# A nanobody against single-stranded DNA-binding protein

The surface this nanobody covers on single-stranded DNA-binding protein is made mostly of β-strands, with a helix to one side. It mixes aliphatic and aromatic side chains with several amides, a glutamate and an arginine.

Target sequence: MRTVNRHTLLGHVGNIIPLKNALKVNVATNREWQADGERKSATDWVQVTVLDKNQAKWIEENVGQGDLVYVEARISNSSYEKDGEQVYATDVIAQLFNLISKSRAHSQA

Starting nanobody: QLQLVESGGGLVQAGGSMRLSCAASRNTLRDVTGWHRQAPGKQRELVAKILADFITYADSVKGRFTISRDNTKNTVYLQMNSLKVEDTAVYYCAAFDGMIMETYWGQGTQVTVSS

Here is the predicted structure of the unmutated complex.
């Protein structure tokens, strides 16, 4: 039987953090709701992990802060040891990464 | 490899209408797909692009051009109304595949708007 693990987001790029074996791309999305007659808003940040070297290189060369991106990813749990203790993380691992539009501040490329 | 074939270009009088088609060799629902154009002596410029329900138009064509798609035919359309001589160019279909970070281009179709 076929299974599905897919996270989809459309949001604005914050910082981009190159690591030895991955690129981390923080993506902001906004939501609004009503509570007690007030209009409320919040920004949710999702850290997207790019493992594919070709994708990582392309993103570093073409994507900047404020750009609008569309991402399809898989969600996977991981763990690692830090200071003698297990640290658990949830990774959002990119599969498809599309640049939708450049922010005006970064449209010089 | 994705192949794109444009059709529908030709000669049209200013004020007229024309519809371009771009047939793809696979569905492009998950690609950034659209149209660019290049006038003689100018750089290629974005005209319109679509991904799912997100559509972007160049300022010079807003209100006159409409991008759409037919998912059953793997085809993207550009409806061009109120054509101006300045719209004369070779129009290219393009699709960006965000899994492999490559852009595929059609061979282009000439649109000539006469006064």

All structures and outcomes here are computed rather than measured, so real binding may differ. Numbering is sequential along each chain and follows no antibody scheme. Each variant makes one change to the working design, the best so far, and is compared with it.

## CDR3 against the target's strand

What does Gly98Leu in the binder's CDR3 do?

Prediction: The variant is predicted to bind far more weakly. The glycine backbone hydrogen-bonds to target Gln55 and Asn98 and to the backbone of target Phe97, whereas leucine yields no reliable complex. So close an approach probably leaves no room for a bulky side chain.

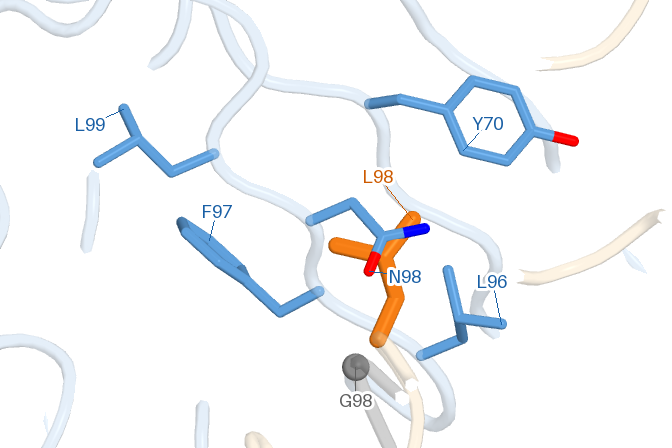
Gly98Leu laid onto the earlier pose near target Phe97 and Asn98, with the old residue gray, the new one orange and target residues blue. These views use one predicted model apiece and draw its polar contacts as dashes; the text counts only contacts that most of the models share.

How does Met99His, next along the binder, fare?

Prediction: Predicted binding is improved, and His99 joins the working design. Methionine and histidine both rest against target Leu96, so the contacts do not explain the gain.

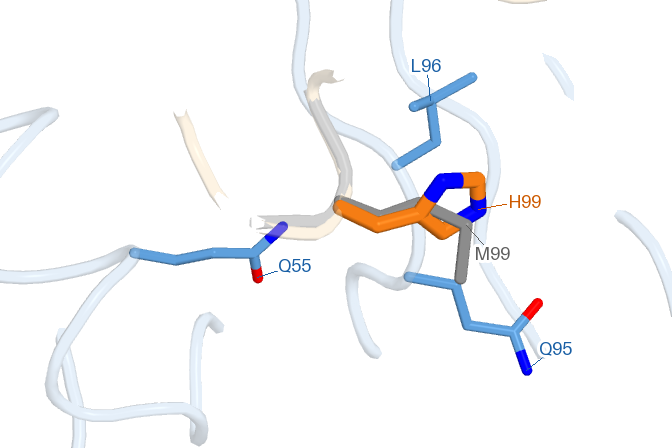
Met99His beside target Gln55, Gln95 and Leu96.

## The charged patch and the helix

What follows from Arg30Tyr in the binder's CDR1?

Prediction: This variant is far inferior by the score. Arginine, although near the like charge of target Arg6, forms a salt bridge with target Glu72, and its backbone hydrogen-bonds to target Asn98. With tyrosine the binder's placement is uncertain, plausibly in part because a neutral ring cannot replace the charge pair.

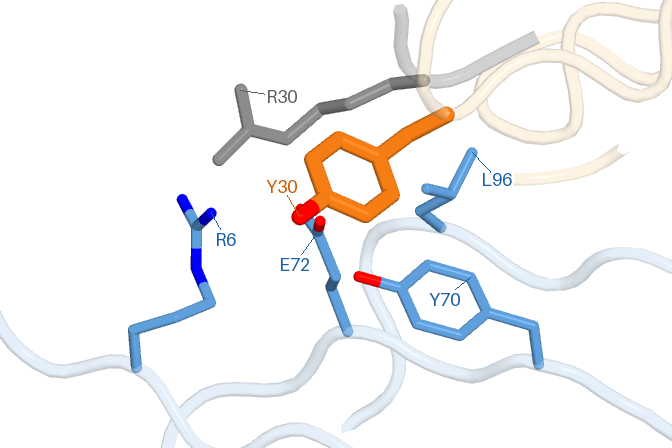
Arg30Tyr among target Arg6, Tyr70, Glu72 and Leu96.

What about a small polar residue there, Arg30Ser?

Prediction: Predicted binding is greatly reduced. Serine is uncharged and probably too short to reach target Glu72, and no dependable binding mode emerges. Bulk alone therefore seems not to explain the tyrosine result.

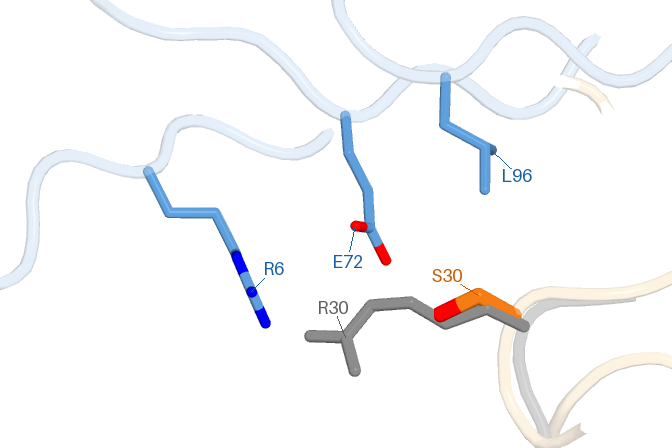
Arg30Ser near target Arg6, Glu72 and Leu96.

How does Met101Asp in CDR3 affect the binder?

Prediction: The change is predicted to impair binding severely. Methionine lies against Gln55 and Trp58 of the target's helix, while the aspartate variant cannot be placed with confidence. A short, charged side chain is probably a poor cover for the tryptophan ring.

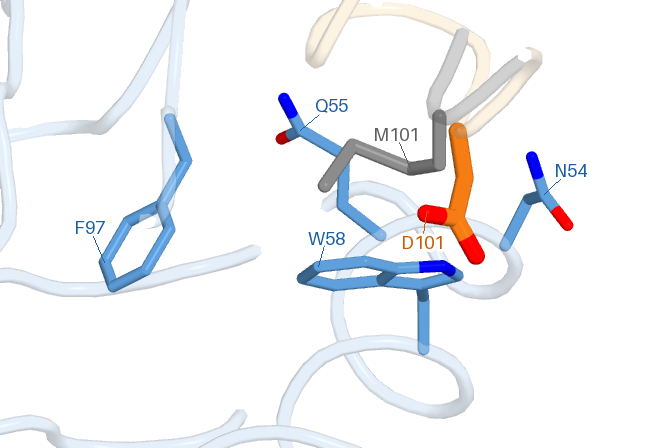
Met101Asp laid onto the earlier pose, by target Gln55 and Trp58.

## Polar groups on the strands

What happens with Lys49Leu in the binder's CDR2?

Prediction: Much weaker binding is expected. Lysine donates a hydrogen bond to the backbone of target Ile100. Leucine's side chain has no donor, which may be why the modelled complex becomes unreliable.

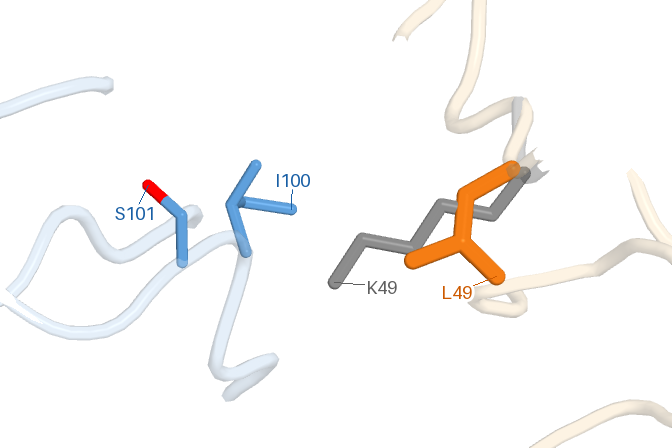
Lys49Leu laid onto the earlier pose, by target Ile100 and Ser101.

And Lys49Tyr, at the same position?

Prediction: By the score, it is also far inferior. Tyrosine can donate a hydrogen bond, yet the binder finds no clear position. A rigid, neutral ring presumably cannot approach the target's backbone as a flexible amine does.

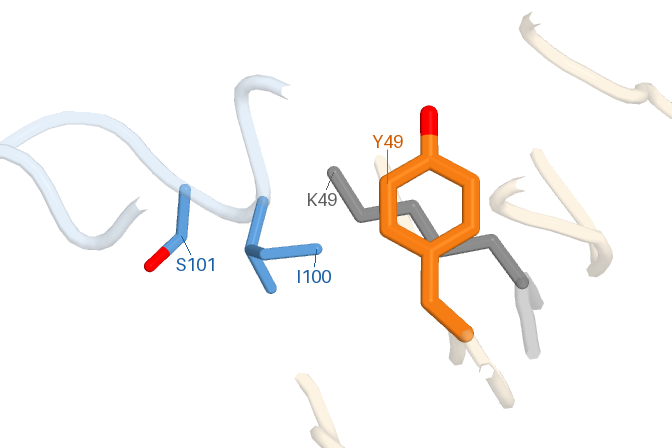
Lys49Tyr beside target Ile100 and Ser101.

Back in CDR1, what does Arg30His do?

Prediction: Predicted binding is reduced. Histidine keeps the backbone bond to target Asn98 and meets target Glu72 with a hydrogen bond in place of the salt bridge. This partial substitute may explain why it costs less than tyrosine or serine.

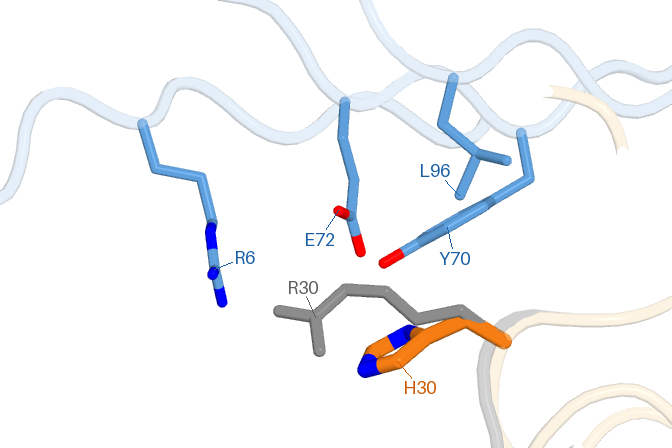
Arg30His among target Arg6, Tyr70, Glu72 and Leu96.

## Around the target's aromatic side chains

How does the binder respond to Phe96Tyr in CDR3?

Prediction: It is predicted to bind much more weakly. Phenylalanine sits against target Trp58 and Asn98, and with one added hydroxyl the docking becomes doubtful. The site may lack either space or a hydrogen-bond partner for that group.

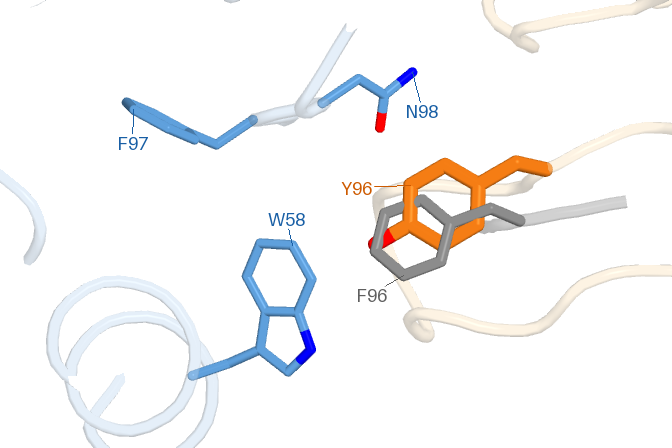
Phe96Tyr near target Trp58, Phe97 and Asn98.

What is the effect of Ala52Leu in CDR2?

Prediction: The variant is superior by the score, and Leu52 is carried forward. Alanine makes no consistent contact, whereas leucine reaches target Tyr70. The added nonpolar packing apparently outweighs a lost contact between binder Phe96 and target Asn98.

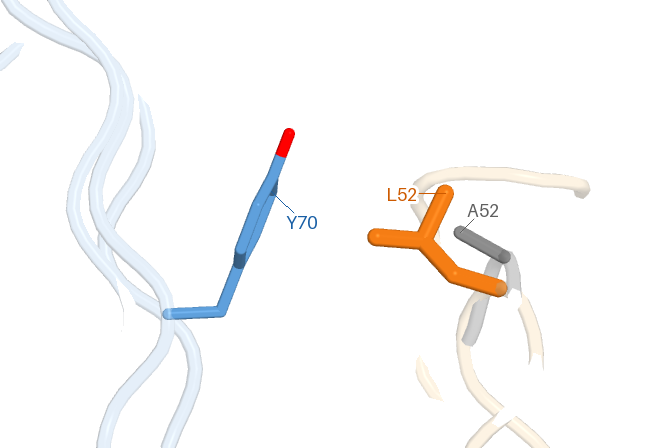
Ala52Leu beside target Tyr70.

How does Gly98Trp in CDR3 compare?

Prediction: Predicted binding is sharply reduced. Glycine's backbone bonds to target Gln55, Phe97 and Asn98 give way to a poorly defined complex. As with leucine, the side chain probably pushes the loop off the strand.

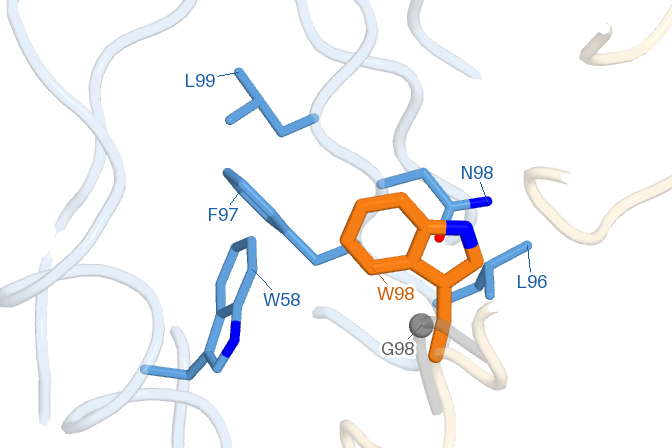
Gly98Trp laid onto the earlier pose, by target Trp58, Phe97 and Asn98.

What comes of Leu51Arg in CDR2?

Prediction: This change is predicted to impair binding greatly. Leucine nestles against target Tyr70 and Ile100, but arginine gives no convincing arrangement. Burying a charge on this largely nonpolar patch is the likely cost.

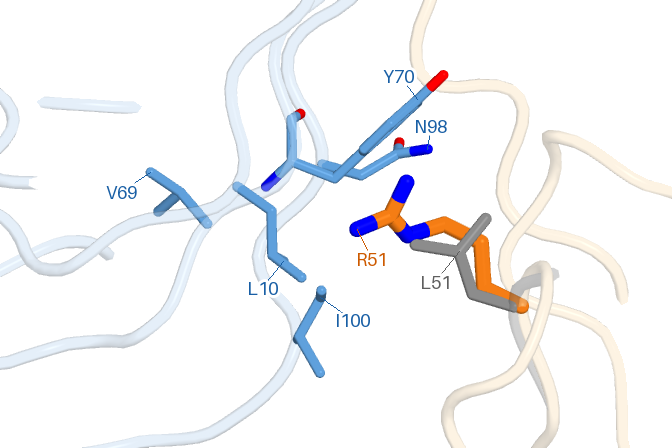
Leu51Arg laid onto the earlier pose, by target Leu10, Tyr70 and Ile100.

And Leu51Phe, at that same site?

Prediction: The variant is predicted to bind more tightly and becomes the working design. Phenylalanine keeps the contacts with target Tyr70 and Ile100, and binder Phe54 gains one with target Leu68. The larger ring may fill the patch better and help seat the loop.

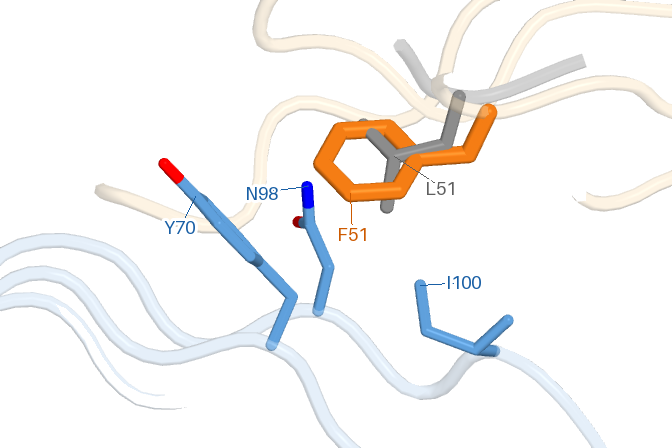
Leu51Phe near target Tyr70, Asn98 and Ile100.

## CDR1 over the strands

What does Val32Ala in CDR1 do?

Prediction: It is inferior by the score. Valine presses on target Asn98, which alanine only grazes. Binder Phe51 and Phe96 gain contact with that asparagine, and binder Lys49 bonds to the backbone of target Leu99. However, binder Arg30 and Gly98 lose their backbone bonds to target Asn98, and binder Phe54 leaves target Leu68. Valine seems to keep the surrounding contacts aligned.

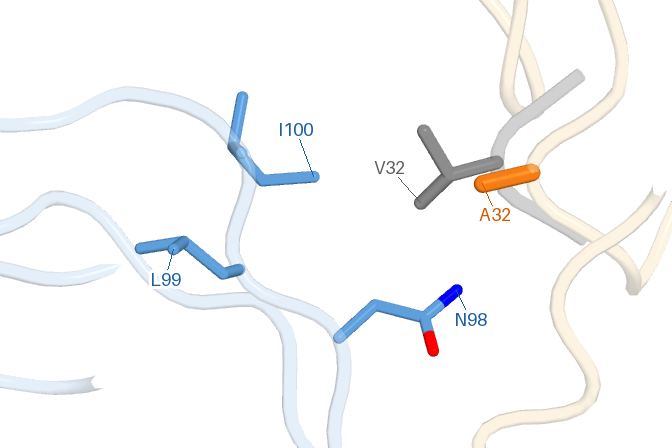
Val32Ala beside target Asn98, Leu99 and Ile100.

How does Arg30Asn fare in the same loop?

Prediction: Weaker binding is predicted. Asparagine retains the packing against target Leu96 and the backbone bond to target Asn98, but loses both the packing and the salt bridge with target Glu72. This suggests that the glutamate is a large part of why arginine is preferred.

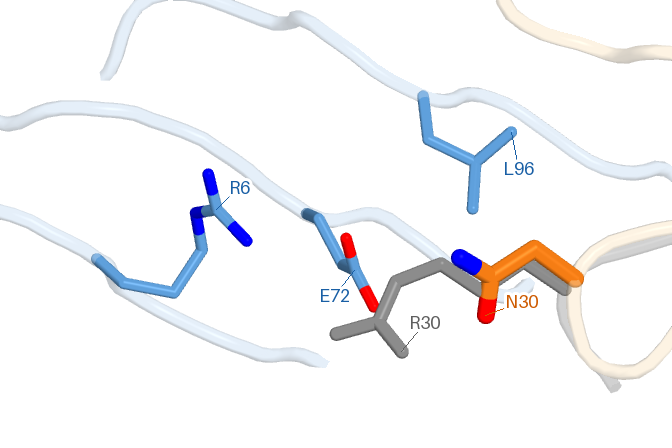
Arg30Asn near target Arg6, Glu72 and Leu96.

## CDR3 against the helix

What results from Met101Leu in the binder?

Prediction: Predicted binding is greatly reduced. Leucine still touches target Gln55 and Trp58, but the backbone of binder Ile100 loses its hydrogen bond to target Asn54. Branching may shift the loop, although the contacts hardly account for so large a drop.

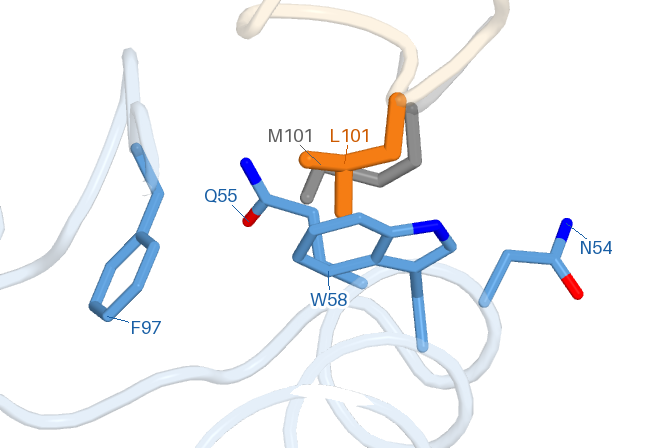
Met101Leu among target Asn54, Gln55, Trp58 and Phe97.

And what of Met101His?

Prediction: The variant is far inferior by the score. Histidine keeps methionine's contacts, adds target Ile59 and Phe97, and hydrogen-bonds to the latter's backbone. Binder Phe51 also reaches target Asn98, and the backbone of binder His99 bonds to target Gln55. Yet binder Gly98 loses its backbone bond to target Asn98, so the extra contacts may come at the expense of the loop's fit.

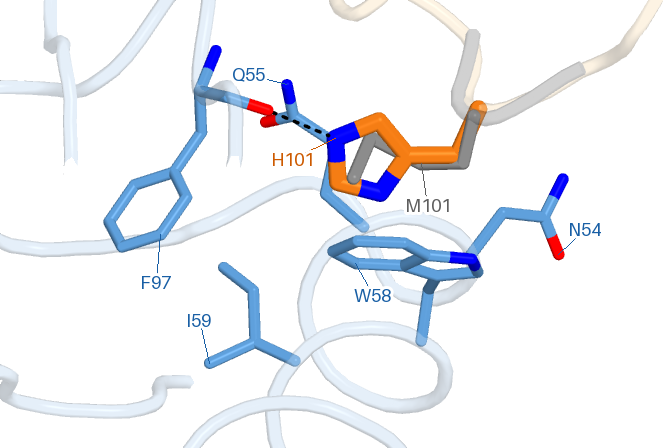
Met101His among target Gln55, Trp58, Ile59 and Phe97.

## The whole interface

The best design combines Met99His, Ala52Leu and Leu51Phe. It is far superior to the start by the score, and its interface is predicted with moderate confidence.

Final nanobody: QLQLVESGGGLVQAGGSMRLSCAASRNTLRDVTGWHRQAPGKQRELVAKIFLDFITYADSVKGRFTISRDNTKNTVYLQMNSLKVEDTAVYYCAAFDGHIMETYWGQGTQVTVSS

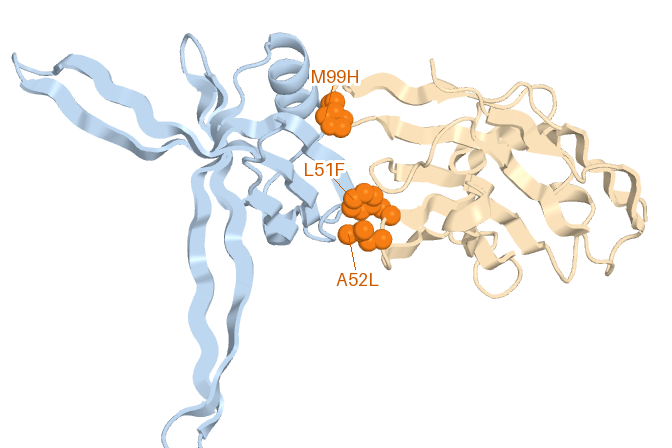
The final complex, with the target pale blue, the binder pale orange and the side chains that differ from the start as orange spheres.

In the binder's CDR3, the predictions favor glycine at 98 for backbone pairing with the target's strand, and histidine over methionine at 99. Against target Trp58 they favor phenylalanine at 96 and the flexible, unbranched methionine at 101. In CDR1 they prefer arginine at 30 for target Glu72 and valine at 32 for target Asn98.

In CDR2 they favor large nonpolar side chains, with binder Phe51, Leu52 and Phe54 together covering target Leu10, Leu68, Tyr70 and Ile100. Lysine is preferred at binder position 49, although its hydrogen bond is not among the final design's contacts.

The predictions argue against bulk at binder position 98, arginine at 51, a hydroxyl at 96, trimming 32, and every replacement tried at 30, 49 and 101. Added packing appears to help where it leaves the backbone hydrogen bonds intact.